# A nanobody against a polyketide cyclase family protein

The surface covered by this nanobody was dominated by a long loop rich in aspartate and glutamate. Beside it lay several strands, a short stretch of helix and a smaller loop carrying a tryptophan. The target was a polyketide cyclase/dehydrase/lipid transport protein from Pseudonocardiaceae.

Target sequence: MIGISSRVDDVVSFYRALEESDRPRAYFEFVDVEGWVDEGARALYETVEHEGELIAIRQIELPSAGGVHRYSWRRMEDAFGGLTDEPIDPHEDPVKPIPREAFVEVWNSLPHEV

Starting nanobody: QLQLVESGGGLVQAGGSLRLSCTASGSTGIMGWFRQGPGKEREFVAYIRRFLGSGYYADSVKGRFTISRDNAKNTLYLQMNSLKSEDTAVYYCAAGVGAGGRFPRVWGKGTRVTVSS

The two are predicted to dock like this:
Amino acid sequence: MIGISSRVDDVVSFYRALEESDRPRAYFEFVDVEGWVDEGARALYETVEHEGELIAIRQIELPSAGGVHRYSWRRMEDAFGGLTDEPIDPHEDPVKPIPREAFVEVWNSLPHEV
Amino acid sequence: QLQLVESGGGLVQAGGSLRLSCTASGSTGIMGWFRQGPGKEREFVAYIRRFLGSGYYADSVKGRFTISRDNAKNTLYLQMNSLKSEDTAVYYCAAGVGAGGRFPRVWGKGTRVTVSS
């Protein structure tokens, strides 16, 4: 019996499968106006519905100090942060829907430390 | 409804160590620690994602504090080493349920840490 399953490998496979699906996507933006973690920082999310929840499959972090960090199953974390495993809830969360093009434009921008 | 209960606070001398715990009443995604010192605004200390075990820290605590969690026990930890007087604060457990963990929705009541010189 295999007694060890890498939780990282299982998590990566989960997000890869969602990204490779053709389920509809929804896109959101968060701005940390309250300053709970990083005042003025922005985050952009590409989500897929899975079992009644909106799961972030790609994420862009725009720190207040500058820079761009991109997360997906191909790069789930770096020294700055990582892909959230918290579902996005547009009814409870202070997020705003954005068009796909707004997300994709930033995602495809100049390469940075990610 | 999710509830968070902190413990482990107390009085410690500078250079000492404490370990804070926070037990959640159920599973949750990102969890974190915030603190509020005397006469100060509440400030971010650290957070950790549910499945990817890297912690993310405020600069003021990097290298001295370690965040971790035990998902089987729904428990979040903060190991605080090399404590300084400026670490004196009420430490709050938070569940960052909203906006990818950047909008804490649920707070514990806090546990007081006093660092004497």

All structures and changes in binding described here were predicted, and none was measured. Residues are numbered sequentially along each chain, without an antibody scheme. At each step, a script altered the best design so far, the current lead, and the variant was compared with it.

## The long acidic loop

We begin with R49K in the binder's second binding loop, CDR2, together with G96K in CDR3. The pair was far inferior by the score. Arg49 had formed a salt bridge with target Glu77 and hydrogen bonds to the backbone of target Met76 and Leu83, while Gly96 had only grazed target Glu86. The variant could not be placed reliably on the target. Lysine may have been unable to reproduce arginine's spread of hydrogen bonds, but the effects of the two changes could not be separated.

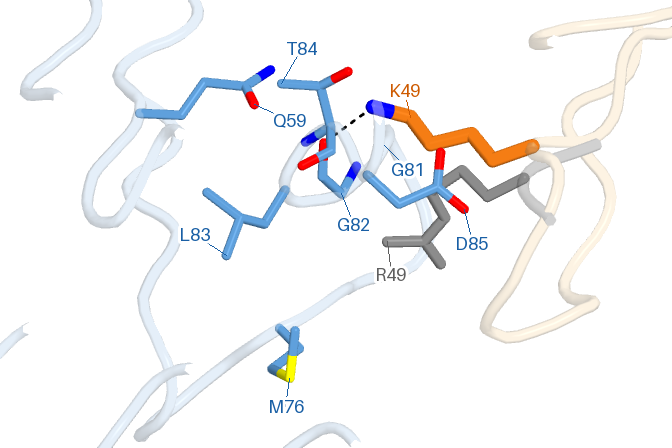
R49K near target Met76, Leu83 and Asp85, with the old side chain in gray, the new one in orange and target residues in blue. In every panel, a dashed line is a polar contact in that particular model; the description keeps to bonds found in a majority of the models.

Y56F, at the edge of CDR2, was superior by the score and became the current lead. Both rings rested against target Phe80 and Gly81. Elsewhere, binder Arg50 gained contact with target Met1, and binder Phe51 lost contact with target Val11. These contacts did not clearly explain the gain, though phenylalanine may have kept the packing while avoiding the cost of stripping water from a hydroxyl.

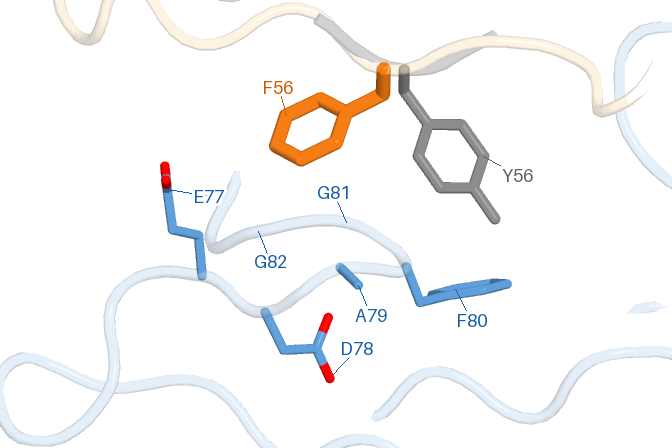
Y56F beside target Glu77, Phe80 and Gly81.

I30Q, in CDR1, proved superior by the score and was carried forward with Phe56. Isoleucine had lain against target Glu86 and bonded to it through the backbone. Glutamine preserved both interactions and added a hydrogen bond to target Thr84, although binder Arg50 lost its contact with target Met1. An amide plausibly suited this polar stretch better than a hydrocarbon did.

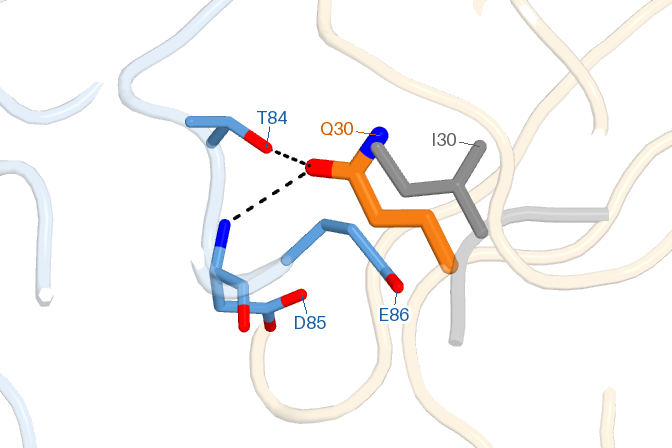
I30Q with target Thr84, Asp85 and Glu86.

## The loop and its flanks

The next step combined R102N and R105N in CDR3, and by the score it was far inferior to the current lead. Arg102 had leaned on target Phe30 and paired with target Glu61, both in strands. Arg105 had formed salt bridges with target Glu86 and Asp93 and a hydrogen bond to the backbone of target Pro87. Neither asparagine held a lasting contact, probably for lack of both reach and charge.

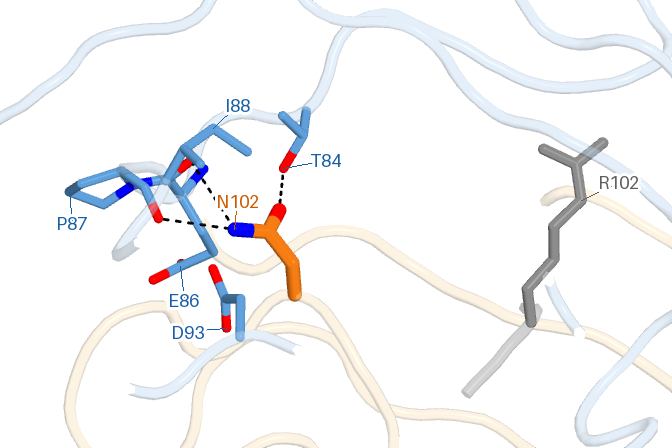
R102N, with the old binder laid onto the new pose, near target Thr84, Glu86 and Asp93.

F51I, in CDR2, came out inferior by the score. Phe51 had lain against target Asp85 and made a backbone hydrogen bond to it. Isoleucine kept the bond, but its side chain met target Val11 in the helix instead. A new hydrophobic contact apparently did not repay the loss of a flat ring against the loop.

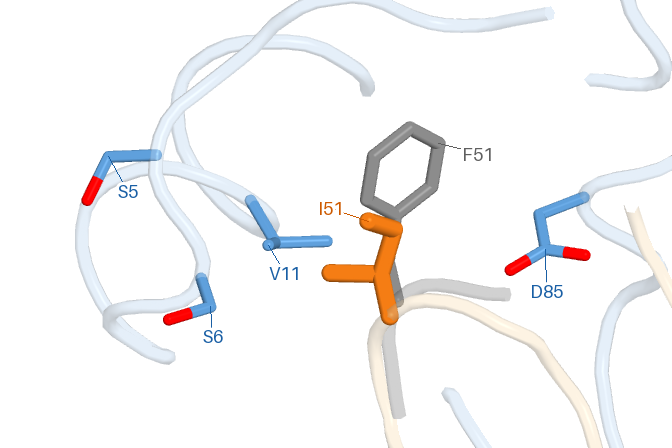
F51I with target Val11 and Asp85.

With R105K, the design was about level by the score, and the current lead kept its arginine. Lysine retained the salt bridge to target Asp93 while giving up the contacts with target Glu86 and Pro87. This suggested that a positive charge reaching Asp93 supplied much of the position's value.

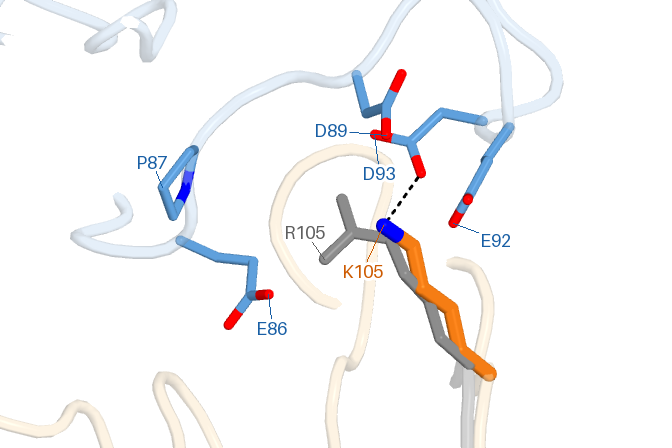
R105K among target Glu86, Pro87 and Asp93.

Together, R49H and R105Y gave a variant far inferior by the score. The binder gave up the arginine that held target Met76, Glu77, Leu83 and Asp85, as well as the one that reached target Glu86 and Asp93. No dependable bound arrangement emerged. Histidine is shorter than arginine and mostly neutral, and tyrosine is uncharged, so attraction to both ends of the acidic loop probably suffered.

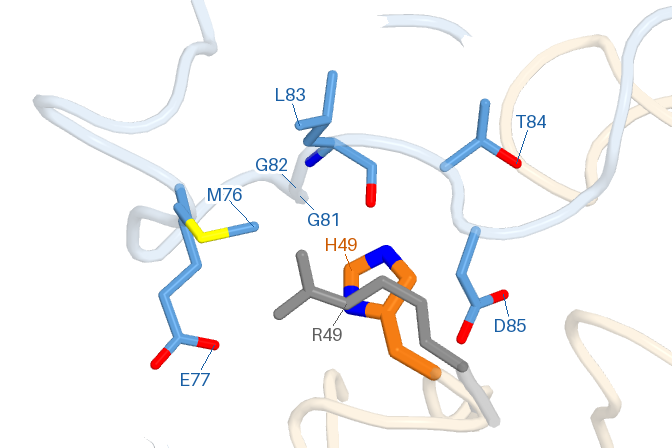
R49H near target Met76, Glu77, Leu83 and Asp85.

R105Y alone was inferior by the score. Tyrosine offered a hydrogen bond to target Asp93 in place of arginine's salt bridges and its bond to the target backbone. Set beside the lysine result, this pointed to charge as the useful property. The loss was also smaller than in the previous step, implying that R49H had added harm of its own.

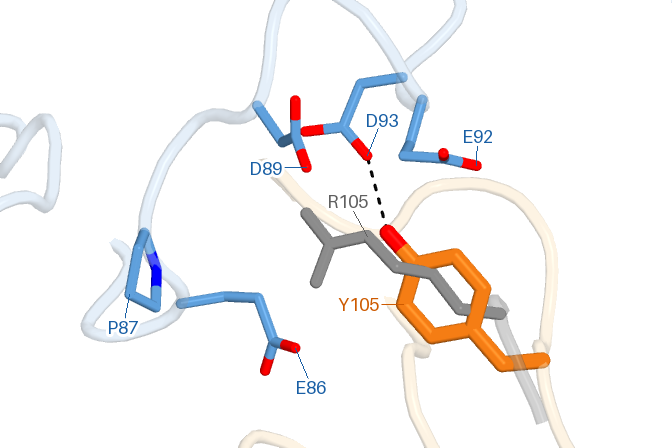
R105Y among target Glu86, Pro87 and Asp93.

## Around target Phe80 and Val37

F56S left the design far inferior by the score. The binder's phenylalanine had covered target Glu77, Phe80 and Gly81, whereas serine scarcely reached the latter two. Binder Arg49 also lost its hydrogen bond to the backbone of target Leu83, and a new backbone bond between binder Phe44 and target Trp36 did not compensate. The ring seemed to provide packing and perhaps to steady the neighbouring arginine's grip.

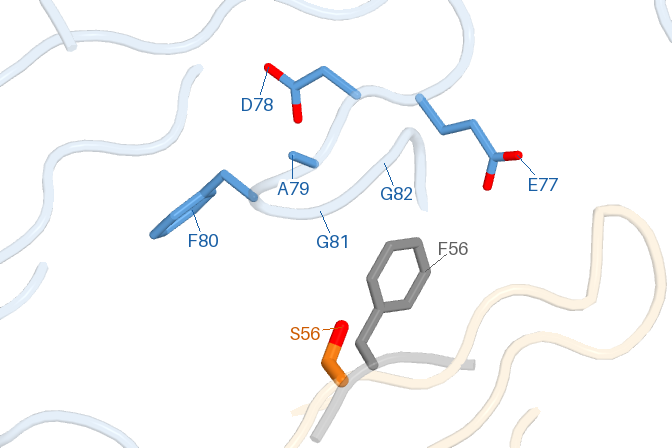
F56S beside target Glu77, Phe80 and Gly81.

G101P, within CDR3, made essentially no difference by the score and was not kept. Glycine and proline each only brushed target Val37. Proline restricts the backbone considerably, so this position appeared to tolerate stiffening without profiting from it.

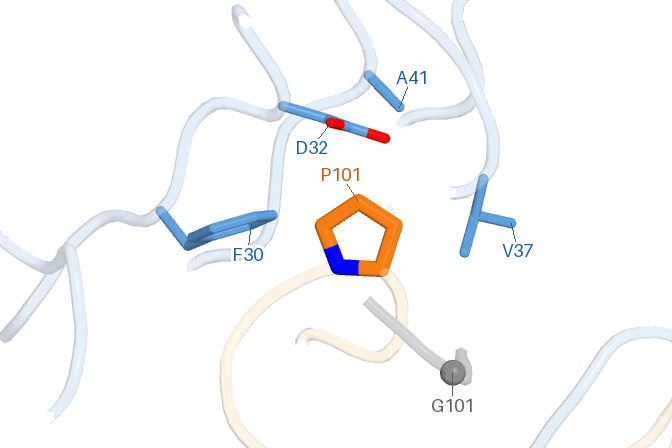
G101P, with the old binder laid onto the new pose, near target Phe30, Asp32 and Val37.

Pairing Q30M with R49V produced a design that was far inferior by the score. Two nonpolar side chains replaced the glutamine that bonded to target Thr84 and the arginine that engaged target Glu77 and the nearby backbone. The position of the binder became uncertain, leaving no new contacts to interpret. Neither change was isolated, although this was the same pattern seen with the earlier pairs that removed Arg49.

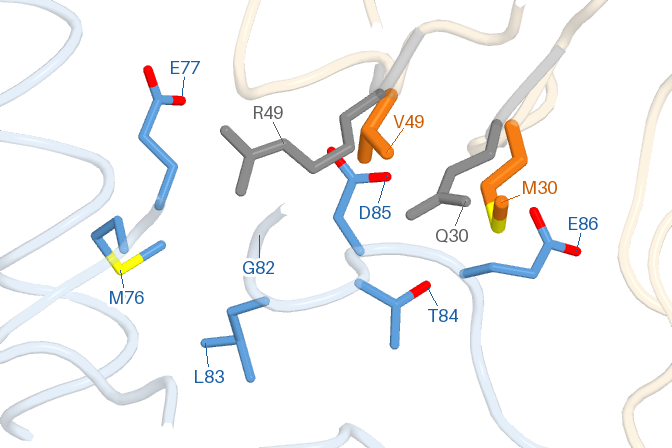
R49V and Q30M, with the variant laid onto the earlier design's pose, near target Glu77, Leu83, Thr84 and Glu86.

F56Y, which restored the starting residue, was inferior by the score. Tyrosine still lay against target Phe80 and Gly81, and it traded packing on target Glu77 for hydrogen bonds to that residue and to the backbone of Gly81. Added hydrogen bonds need not improve predicted binding, because they replace bonds to water. Here the exchange may have been unfavorable, in agreement with the earlier Y56F step.

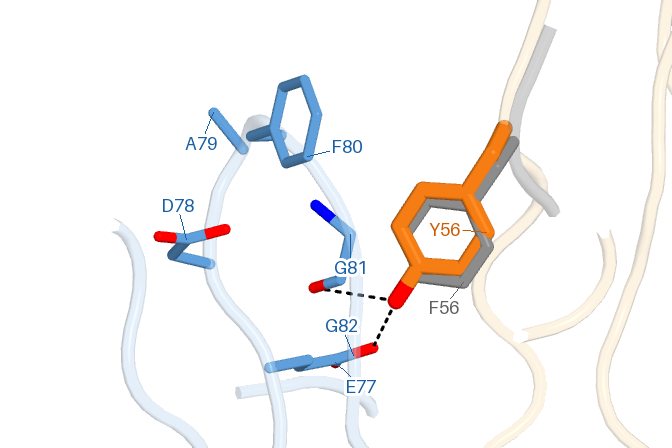
F56Y beside target Glu77, Phe80 and Gly81.

## The strands and the helix

By the score, the charge reversal R102E was inferior to the current lead. Glutamate maintained contact with target Phe30 and found a hydrogen bond to target Tyr45, while binder Phe103 picked up target Trp36. However, the salt bridge with target Glu61 gave way to two negative charges close together. That switch from attraction to repulsion probably outweighed the additions.

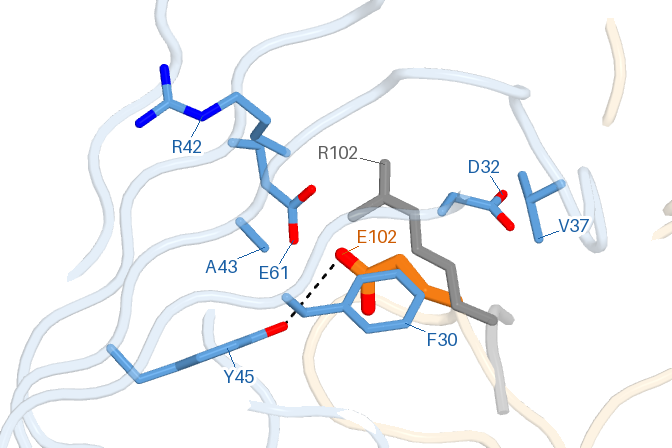
R102E with target Phe30, Tyr45 and Glu61.

L52V, in CDR2, also ranked as inferior by the score. Leucine had spanned a hydrophobic patch formed by target Val8 and Val11 in the helix and Met76 in the long loop. Valine reached only Val8. Both side chains are nonpolar, so the likely difference was length.

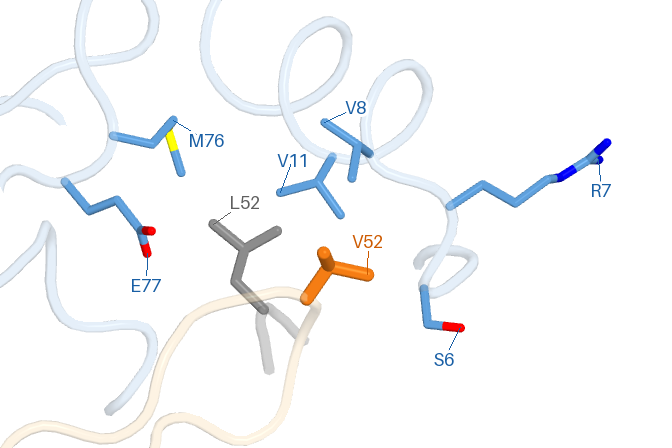
L52V facing target Val8, Val11 and Met76.

## The stretch from target Phe80 to Glu86 and its neighbours

Q30Y was far inferior by the score. Tyrosine still hydrogen bonded to target Thr84 and now packed against it, but lost glutamine's backbone bond and packing with target Glu86. Binder Arg49 also parted from target Asp85, and binder Arg105 lost its salt bridge to Glu86. The bulky ring may have disturbed how this whole stretch was seated.

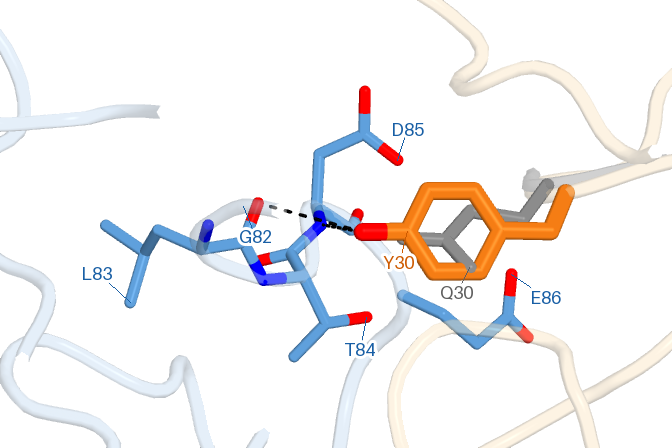
Q30Y with target Thr84, Asp85 and Glu86.

F56Y and F103Y added a hydroxyl to each of two binder rings, and the result was inferior by the score. Tyr56 again bonded to target Glu77 and the backbone of target Gly81. In CDR3, Tyr103 kept phenylalanine's contacts with target Phe30 and Pro94 but lost the one with target Asp93. Since F56Y had been inferior alone, the effect of F103Y remained unclear.

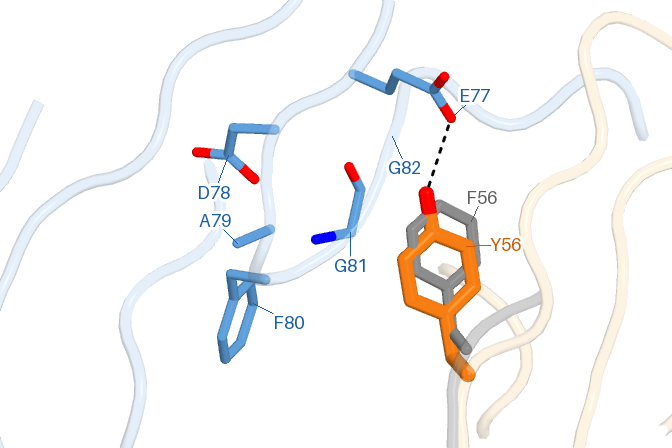
F56Y near target Glu77, Phe80 and Gly81.

V97K, in CDR3, turned out far inferior by the score. Valine had only skimmed target Glu86, and lysine made just glancing contact with target Glu86 and Asp93, forming no salt bridge. Binder Leu52 and Arg105 gained backbone-mediated hydrogen bonds with target Asp85 and Glu92, respectively. As with Q30Y, however, binder Arg49 lost its packing on Asp85 and Arg105 its salt bridge to Glu86. The added lysine may have unsettled its neighbours without securing a partner, even on this acidic surface.

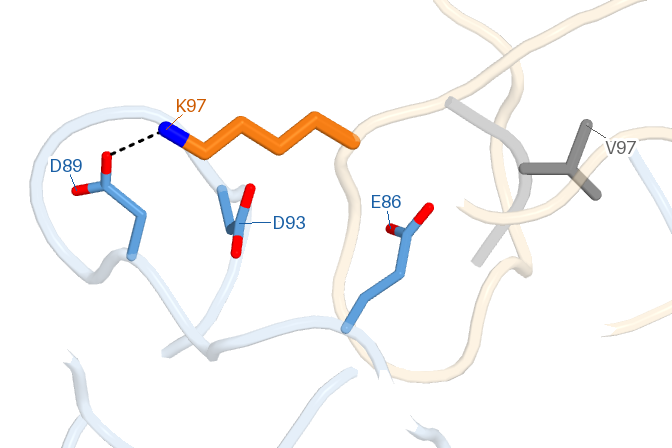
V97K, with the old binder laid onto the new pose, near target Glu86, Asp89 and Asp93.

G29K in CDR1 came with A99G in CDR3, and the pair was superior by the score, becoming the current lead. Where Gly29 had hardly met target Glu86, lysine lay along it and formed a salt bridge with target Glu53. Gly99 largely gave up alanine's packing on target Tyr45 and Thr84, and binder Phe44 gained a backbone hydrogen bond with target Trp36. The salt bridge offered a plausible explanation, but a more flexible CDR3 could also have helped, and neither change was tried alone.

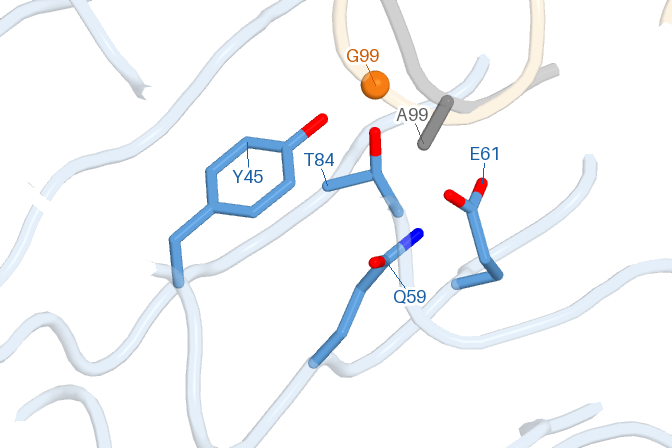
A99G with target Tyr45, Glu61 and Thr84.

## The whole interface

The best design carried G29K, I30Q, Y56F and A99G. It was far superior to the start by the score, and its interface was predicted with confidence.

Final nanobody: QLQLVESGGGLVQAGGSLRLSCTASGSTKQMGWFRQGPGKEREFVAYIRRFLGSGFYADSVKGRFTISRDNAKNTLYLQMNSLKSEDTAVYYCAAGVGGGGRFPRVWGKGTRVTVSS

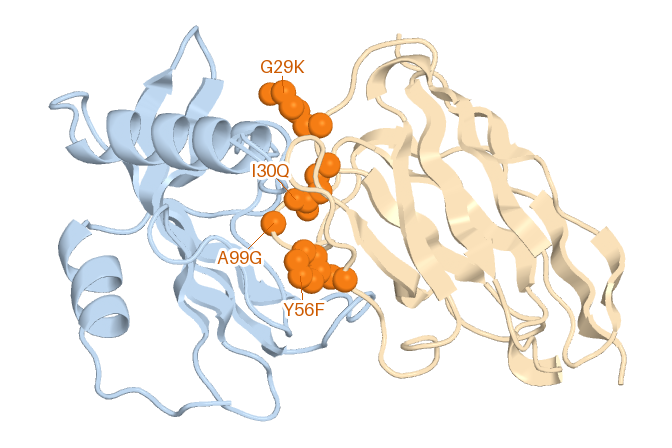
The whole final complex, with the target in pale blue, the binder in pale orange and the side chains that differ from the start as orange spheres.

What did this target want? The predictions favored positive charges with specific acidic partners. Binder Arg49 engaged target Glu77 and the loop backbone, and every variant lacking it fared far worse, though each carried a second change. Binder Arg102 paired with target Glu61, and either arginine or lysine served at binder position 105, opposite target Asp93. Binder Lys29, reaching target Glu53, was favored in combination with Gly99.

Around those charges, the predictions favored glutamine at binder position 30 for target Thr84 and Glu86, phenylalanine at 51 against target Asp85, leucine at 52 across the hydrophobic patch, and phenylalanine at 56 against target Phe80 and Gly81. Binder Phe34, Phe44, Pro104 and Trp107 covered target Trp36 and Val37 in the model, but were never varied.

The changes to avoid, for predicted binding, were removing the paired positive charges, placing an acid beside target Glu61, shrinking binder residues 52 or 56, and putting tyrosine at binder positions 30 or 56 or lysine at 97.